User: The target is a four helix bundle protein from the Patescibacteria group.

Target sequence: MKKIFRFREWPVYQEALNFRNWVIENIVPLIPEEERYELTSQLKRALNSIILNIAEGAYRISDKDFAHFLNNSVTSLNEAVACFDICLKDKYINKNLHAEAITLSNNLAKQLIAFHKSLMR

Starting nanobody, numbered sequentially: QVQLQESGGGVVGPGGSLRLACAFSGRTDNIVYIAWFRQTPGEERDFVAAILWVFDVTSYGDFVEGRFTITRDNAKNTVNLQMNFLKPEDTADYYCAALAKVRRGRLYYYWGQGTQVTVSS

Folding the sequences together gives this model.
Amino acid sequence: MKKIFRFREWPVYQEALNFRNWVIENIVPLIPEEERYELTSQLKRALNSIILNIAEGAYRISDKDFAHFLNNSVTSLNEAVACFDICLKDKYINKNLHAEAITLSNNLAKQLIAFHKSLMR
Amino acid sequence: QVQLQESGGGVVGPGGSLRLACAFSGRTDNIVYIAWFRQTPGEERDFVAAILWVFDVTSYGDFVEGRFTITRDNAKNTVNLQMNFLKPEDTADYYCAALAKVRRGRLYYYWGQGTQVTVSS
């Protein structure tokens, strides 16, 4: 019997999950408690949105709809990157950790964009 | 539809190398990516590596840790997995799979037969 939720096996989905886990483990603990309902909340929402948009796009009737949800994932990733920039500016994270976060963000963005372009061919 | 055949599996000692090949034929204009997965008996499949057809963007499972490299050889119609610094925990059946657009809004996996990799001293 074939599994119903096959999107869970997609490399981009797994990469998005790993990206979120890395940020939760390495960035979020360094954000001050006073940010709990502001920056921290916004970052976590953005991270979740990357993943949830991949899942929502899965098995859409049209390739255009699916591609739209992948574009939403890219938009949410941009929001996470902005959160990392704020963390650097406010000195919650150092320059090296910020660079690592940007590198991981770029890798995930490339996968989302390539997948999106594959659907629009 | 695309057809896939793996080769290159075998027995190797710890620290050794193997090169798996996935020969692809048939329809390829609808491929989103070709990927390698691995499975041990009684376990779910683990994502190993993928190469997206657009831009040849690569992705790797976390456990790979830079030890494996996925490449596409268009002259030979293969997607290859170079596996270096092999460990006993890399022992598994390795499967090549293609994620393809079957028709509008439908993505489907096509699987090879698998090739066994055994890492033992």

Model: Every structure and outcome here is a prediction, and none rests on a binding measurement.

User: The first mutant changes the nanobody with V32G and Y108K. V32 rests against target F115 and S118, while Y108 grazes target K2. What happens?

Model: It is predicted to bind worse, so the starting design remains the reference. No reliable binding arrangement emerges. Glycine may remove useful nonpolar contact, but the two changes cannot be separated.

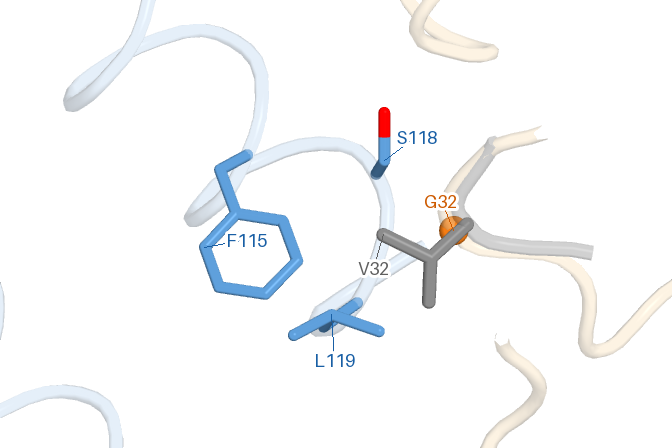
V32G beside target F115, S118 and L119, with old side chains gray, new ones orange and target residues blue. The close-ups each come from a single predicted structure, whose polar contacts are dashed; only those that persist from model to model count as bonds in the text.

User: What about F55Y with Y109H? F55 lies against target A114 and K117, and Y109 against target W10.

Model: This pair is predicted to boost binding and becomes the reference. Y55 keeps the same neighbors, and H109 hydrogen-bonds to target E9, although bonds to target K3 and E15 disappear. Keeping one ring while adding a polar contact may explain the gain.

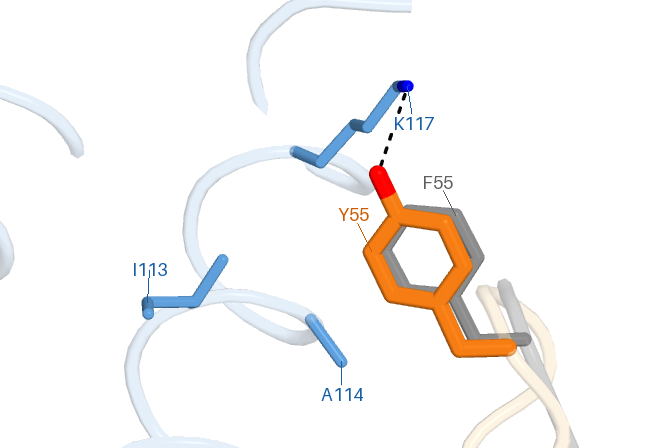
F55Y with target I113, A114 and K117.

User: And G105S, where the CDR3 glycine only brushes target I61 and D63?

Model: Predicted binding is essentially unchanged, so the reference stays. Serine hydrogen-bonds along the target's I61 to D63 loop, perhaps merely replacing bonds to water.

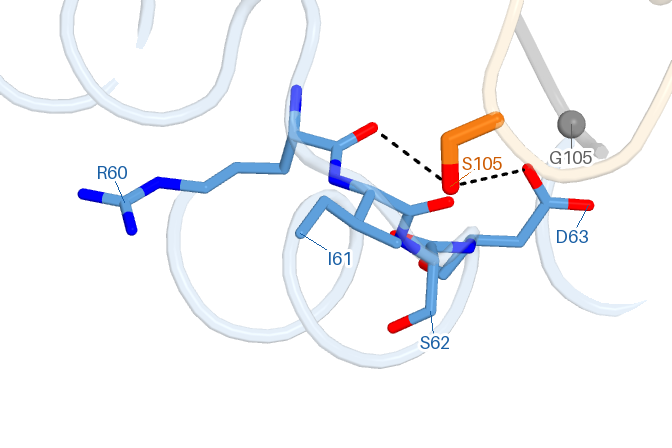
G105S with target R60, I61, S62 and D63.

User: How do V54F and S59G fare? In CDR2, V54 meets target A114, K117, S118 and R121, and S59 meets target E15 and Q111.

Model: The mutant is far less likely to bind, by the model, and is dropped. Its placement is uncertain. Phenylalanine could crowd the helix, while glycine removes a hydroxyl suited to polar neighbors.

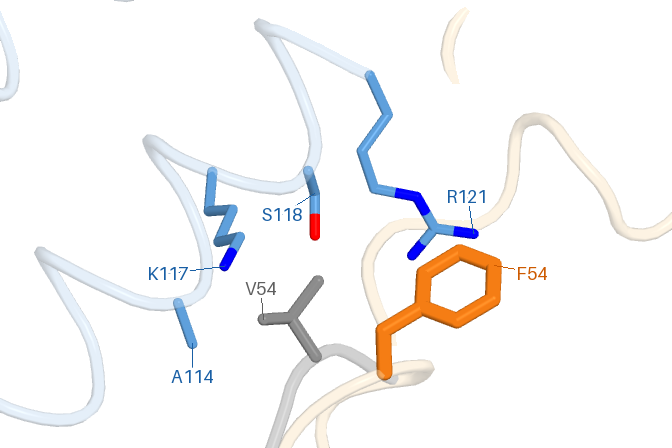
V54F, laid onto the earlier design's pose, with target A114, K117, S118 and R121.

User: What does R104P do? The arginine skims target I61.

Model: It outperforms the reference in silico and replaces it. Proline only grazes target I61 and D63, so contacts do not explain this. It may stiffen CDR3 in a useful shape.

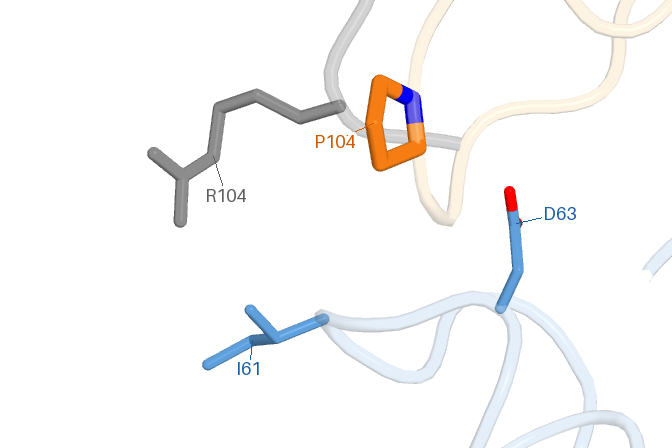
R104P with target I61 and D63.

User: Suppose S59R comes with L107W. S59 touches target E15 and Q111, and L107 nestles among target W10, F66 and F115.

Model: A much weaker binder is expected, and neither change is kept. The model finds no dependable fit. Either larger side chain could overfill its site.

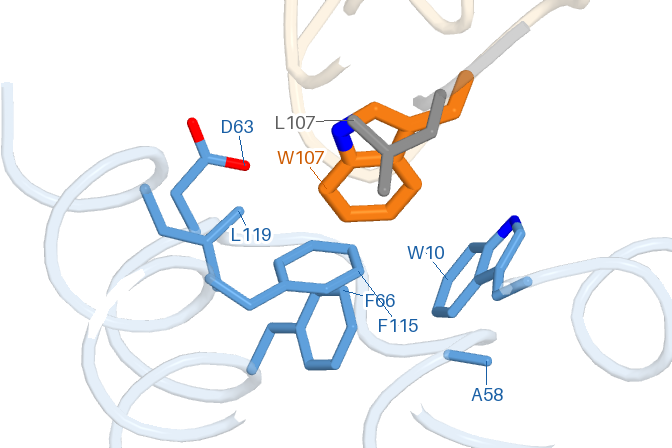
L107W with target W10, A58, D63, F66, F115 and L119.

User: And S59R with A35P? S59 has those same neighbors, and A35 has no consistent target contact.

Model: These changes are predicted to diminish binding sharply and are discarded. Again the complex is unresolved. Arginine is common to both mutants and may not fit, even near acidic target E15, but proline could also distort the nanobody's fold.

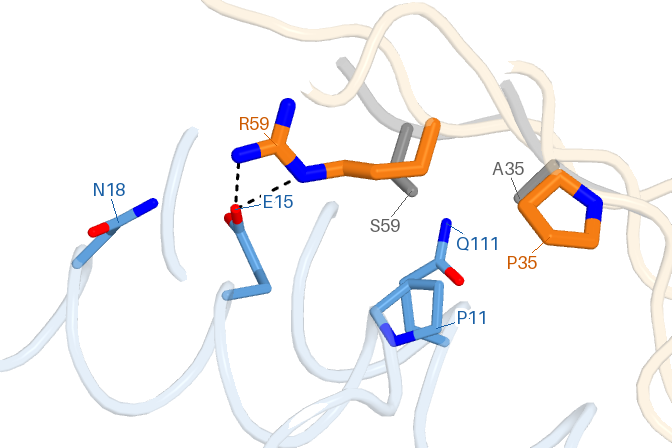
S59R and A35P with target P11, E15, N18 and Q111.

User: What about V54N alone? The valine contacts target K117, S118 and R121.

Model: It underperforms in silico, so valine stays. Asparagine retains only a glancing contact with target R121. Although the nanobody gains contacts with target E9 and W10, this helix surface seems to prefer a compact nonpolar group.

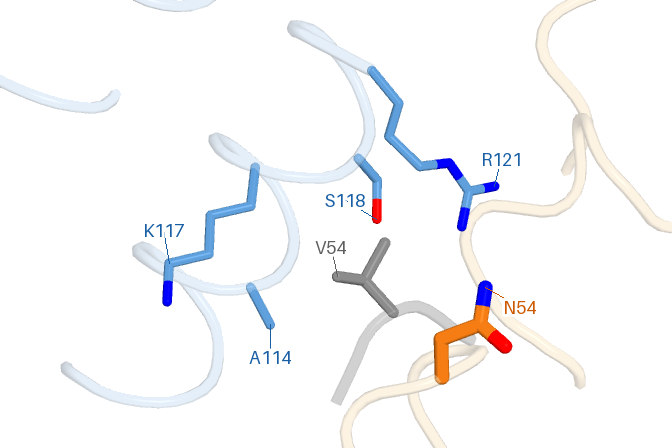
V54N with target A114, K117, S118 and R121.

User: How about L52Y with G105S? L52 sits against target A114 and F115, and G105's backbone bonds to target D63.

Model: This mutant is expected to be a stronger binder and is the new reference. Y52 keeps those contacts and hydrogen-bonds to target Q111, while nanobody S59 bonds to target E15 and Q111. S105 adds bonds to the backbone of target R60 and I61. Serine alone was neutral earlier, which hints at tyrosine's role, but tyrosine is not tested alone.

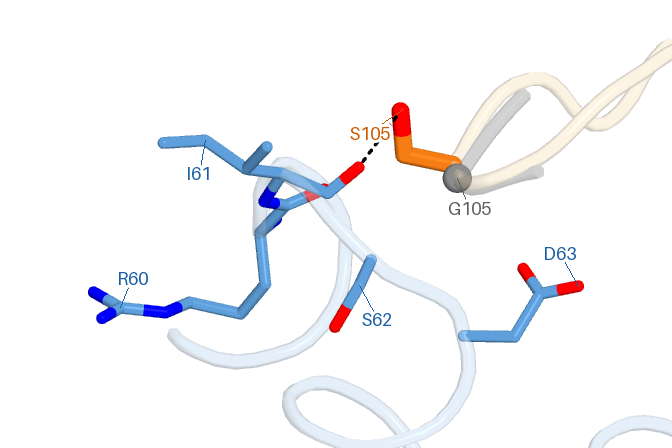
G105S with target R60, I61, S62 and D63.

User: Now consider P104V and L107A. P104 brushes target I61 and D63, while L107 touches target W10, F66 and F115.

Model: The mutant is predicted to bind far worse, leaving the reference in place. V104 remains peripheral, and A107 just reaches target W10. Alanine probably leaves the aromatic cluster unfilled, though losing proline may also matter.

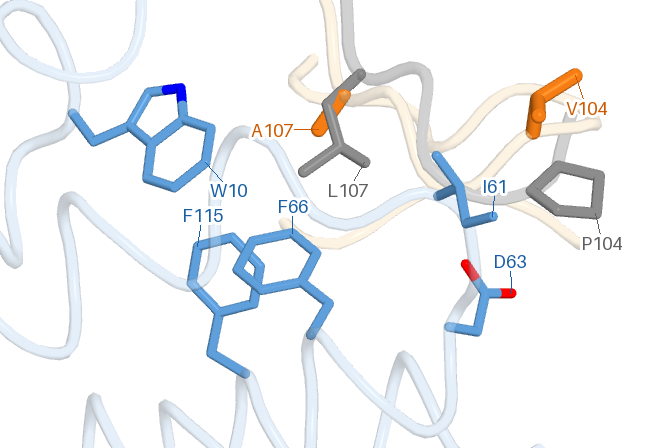
L107A and P104V with target W10, I61, D63, F66 and F115.

User: What does V54N do in this reference, where valine touches target A114, K117 and S118?

Model: It is again predicted to diminish binding and is set aside. Asparagine hydrogen-bonds to target R121, which apparently cannot compensate for leaving the helix.

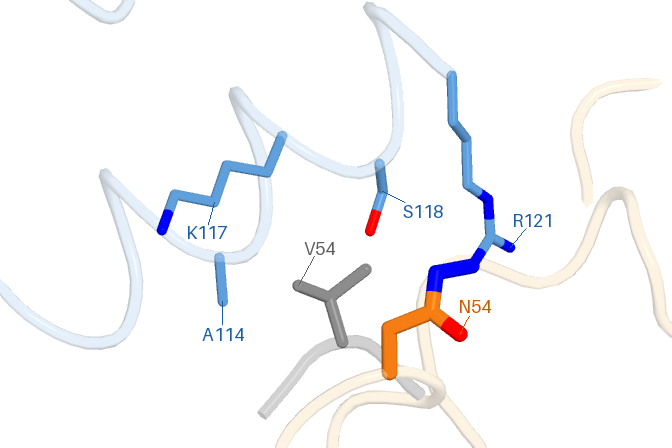
V54N with target A114, K117, S118 and R121.

User: And V54R with K101R? V54 covers that same patch. K101 forms a salt bridge with target D63 and bonds to target L119's backbone.

Model: The pair heavily underperforms in silico and is not retained. R54 lies near target R121, where like charges probably repel. R101 preserves the salt bridge but loses the backbone bond.

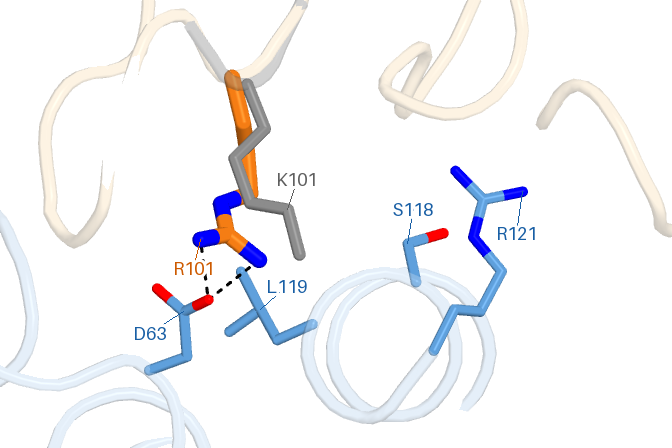
K101R with target D63, S118, L119 and R121.

User: What if those same residues, with the same contacts, change through V54S and K101H?

Model: By the model, binding is less likely, so the reference holds. S54 touches only target K117. H101 hydrogen-bonds to target D63 and the S118 backbone, without a salt bridge. Reduced nonpolar contact and lost charge pairing could both contribute.

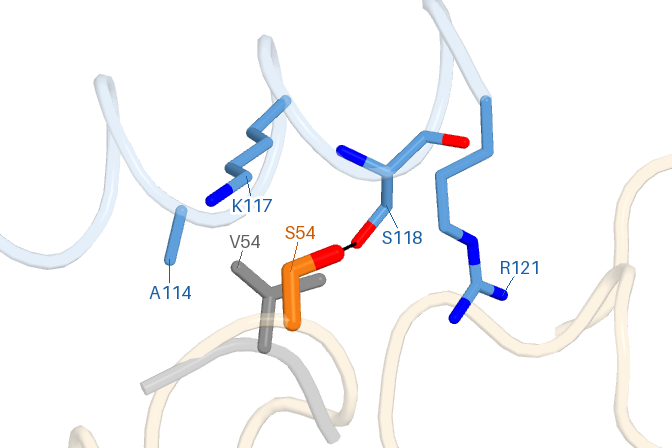
V54S with target A114, K117, S118 and R121.

User: How do Y33V and H109Y compare? Y33 leans on target P11, and H109 hydrogen-bonds to target E9.

Model: They are predicted to bind better together and enter the reference. V33 still touches target P11, and the restored Y109 lies against target E9, bonding to its backbone. Nanobody Y52 and T58 gain bonds to target V12 and N107. The smaller valine may let CDR2 settle closer, though neither change is isolated.

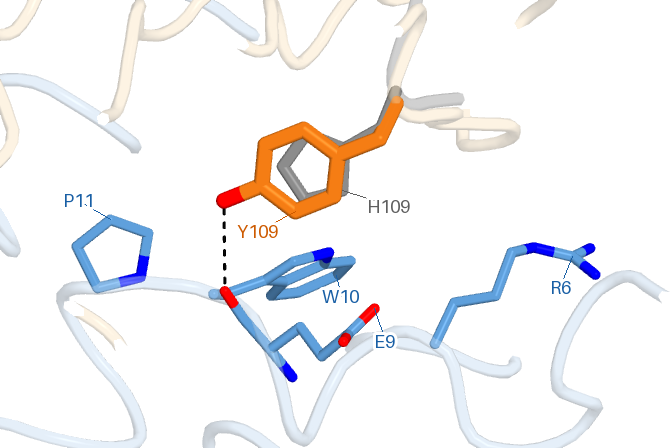
H109Y with target R6, E9, W10 and P11.

User: What about Y55W with L99I? Y55 contacts target A114 and K117, and L99 contacts target W10 and F115.

Model: Expect a much weaker binder; both changes are dropped. W55 trades target A114 for I113, I99 loses target F115, and bonds to target V12 and R121 vanish. Shape seems to matter here as well as hydrophobicity.

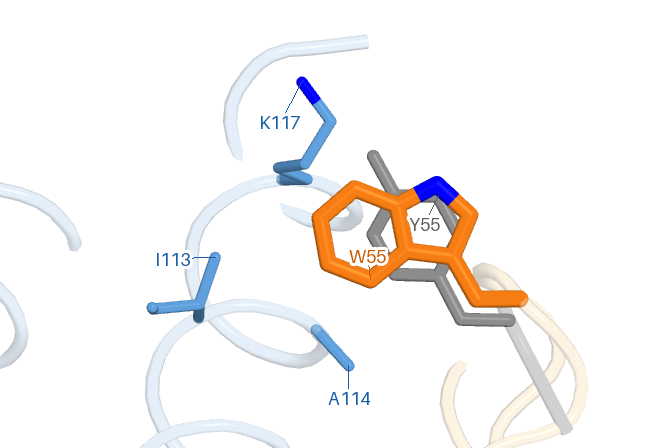
Y55W with target I113, A114 and K117.

User: And V33F with S105T? V33 touches target P11, and S105's backbone bonds to target D63.

Model: This mutant underperforms the reference in silico and does not replace it. F33 keeps target P11, while T105 touches target S62 and D63 without that bond. The bonds to target V12 and N107 disappear, consistent with a ring at 33 displacing CDR2, though threonine may contribute.

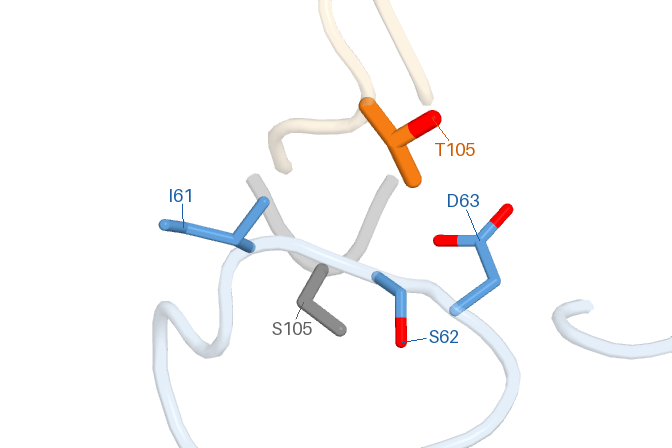
S105T, with the old binder laid onto the new pose, beside target I61, S62 and D63.

User: What happens with V57L and R106Y? V57 meets target K110 and Q111, and R106 bonds to target R60's backbone.

Model: Binding is predicted to be worse, so neither is kept. L57 has the same neighbors, but Y106 leaves target R60 for R6. That lost bond, along with others to target N107 and R121, may account for it.

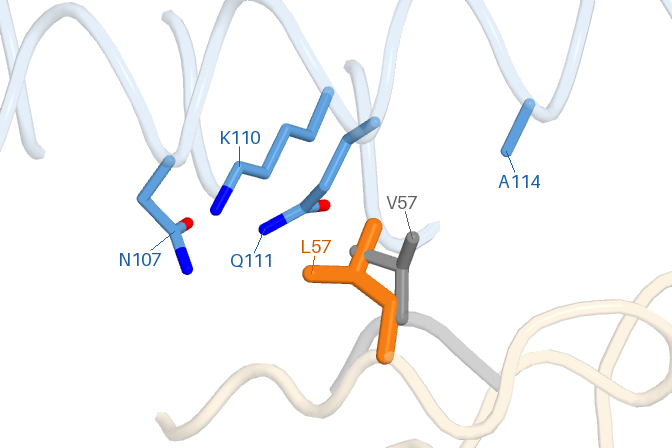
V57L with target N107, K110, Q111 and A114.

User: How about Y52H with S105T? Y52 touches target P11, A114 and F115 and bonds to target Q111 and the V12 backbone. S105 bonds to target D63.

Model: The mutant is far less likely to bind, by the model, and the reference stands. H52 keeps only target A114 and F115, whereas T105 gains loop contacts. Histidine probably cannot match tyrosine's reach, though threonine's share is unknown.

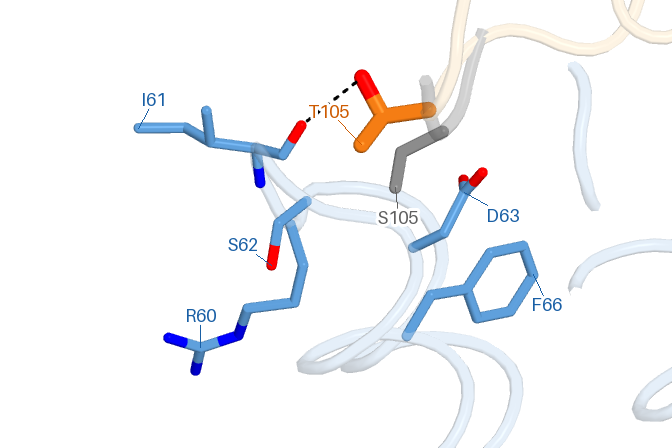
S105T with target R60, I61, S62, D63 and F66.

User: Which design is best overall?

Model: The one carrying Y33V, L52Y, F55Y, R104P and G105S, with Y109 restored. It is predicted to bind far better than the start, with a confidently modelled interface.

Final sequence: QVQLQESGGGVVGPGGSLRLACAFSGRTDNIVVIAWFRQTPGEERDFVAAIYWVYDVTSYGDFVEGRFTITRDNAKNTVNLQMNFLKPEDTADYYCAALAKVRPSRLYYYWGQGTQVTVSS

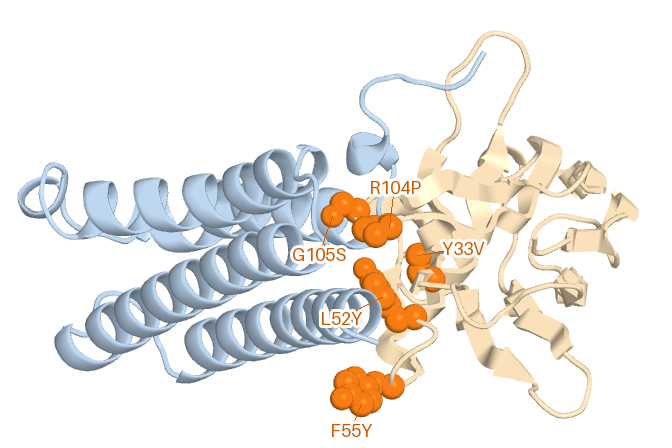
The final complex, with the target pale blue, the binder pale orange and changed side chains as orange spheres.

User: What does this target want from a binder?

Model: The predictions favor well-fitted nonpolar side chains around target W10, F66 and F115, supplied by nanobody V32, L99 and L107. Along the target helix from K110 to S118, they favor valines at 54 and 57, tyrosine at 55, and a tyrosine at 52 that also hydrogen-bonds. Valine at 33 suits target P11, and proline at 104 may steady CDR3.

Polar support comes from nanobody S59 at target E15 and Q111, K101 at target D63, R106 at the target R60 backbone and Y109 at target E9.

The predictions argue against asparagine at 54. Less certainly, since these changes come in pairs, they disfavor other replacements there, arginine or glycine at 59, histidine at 52, and much larger or smaller residues at 107. Extra hydrogen bonds alone do not ensure better predicted binding.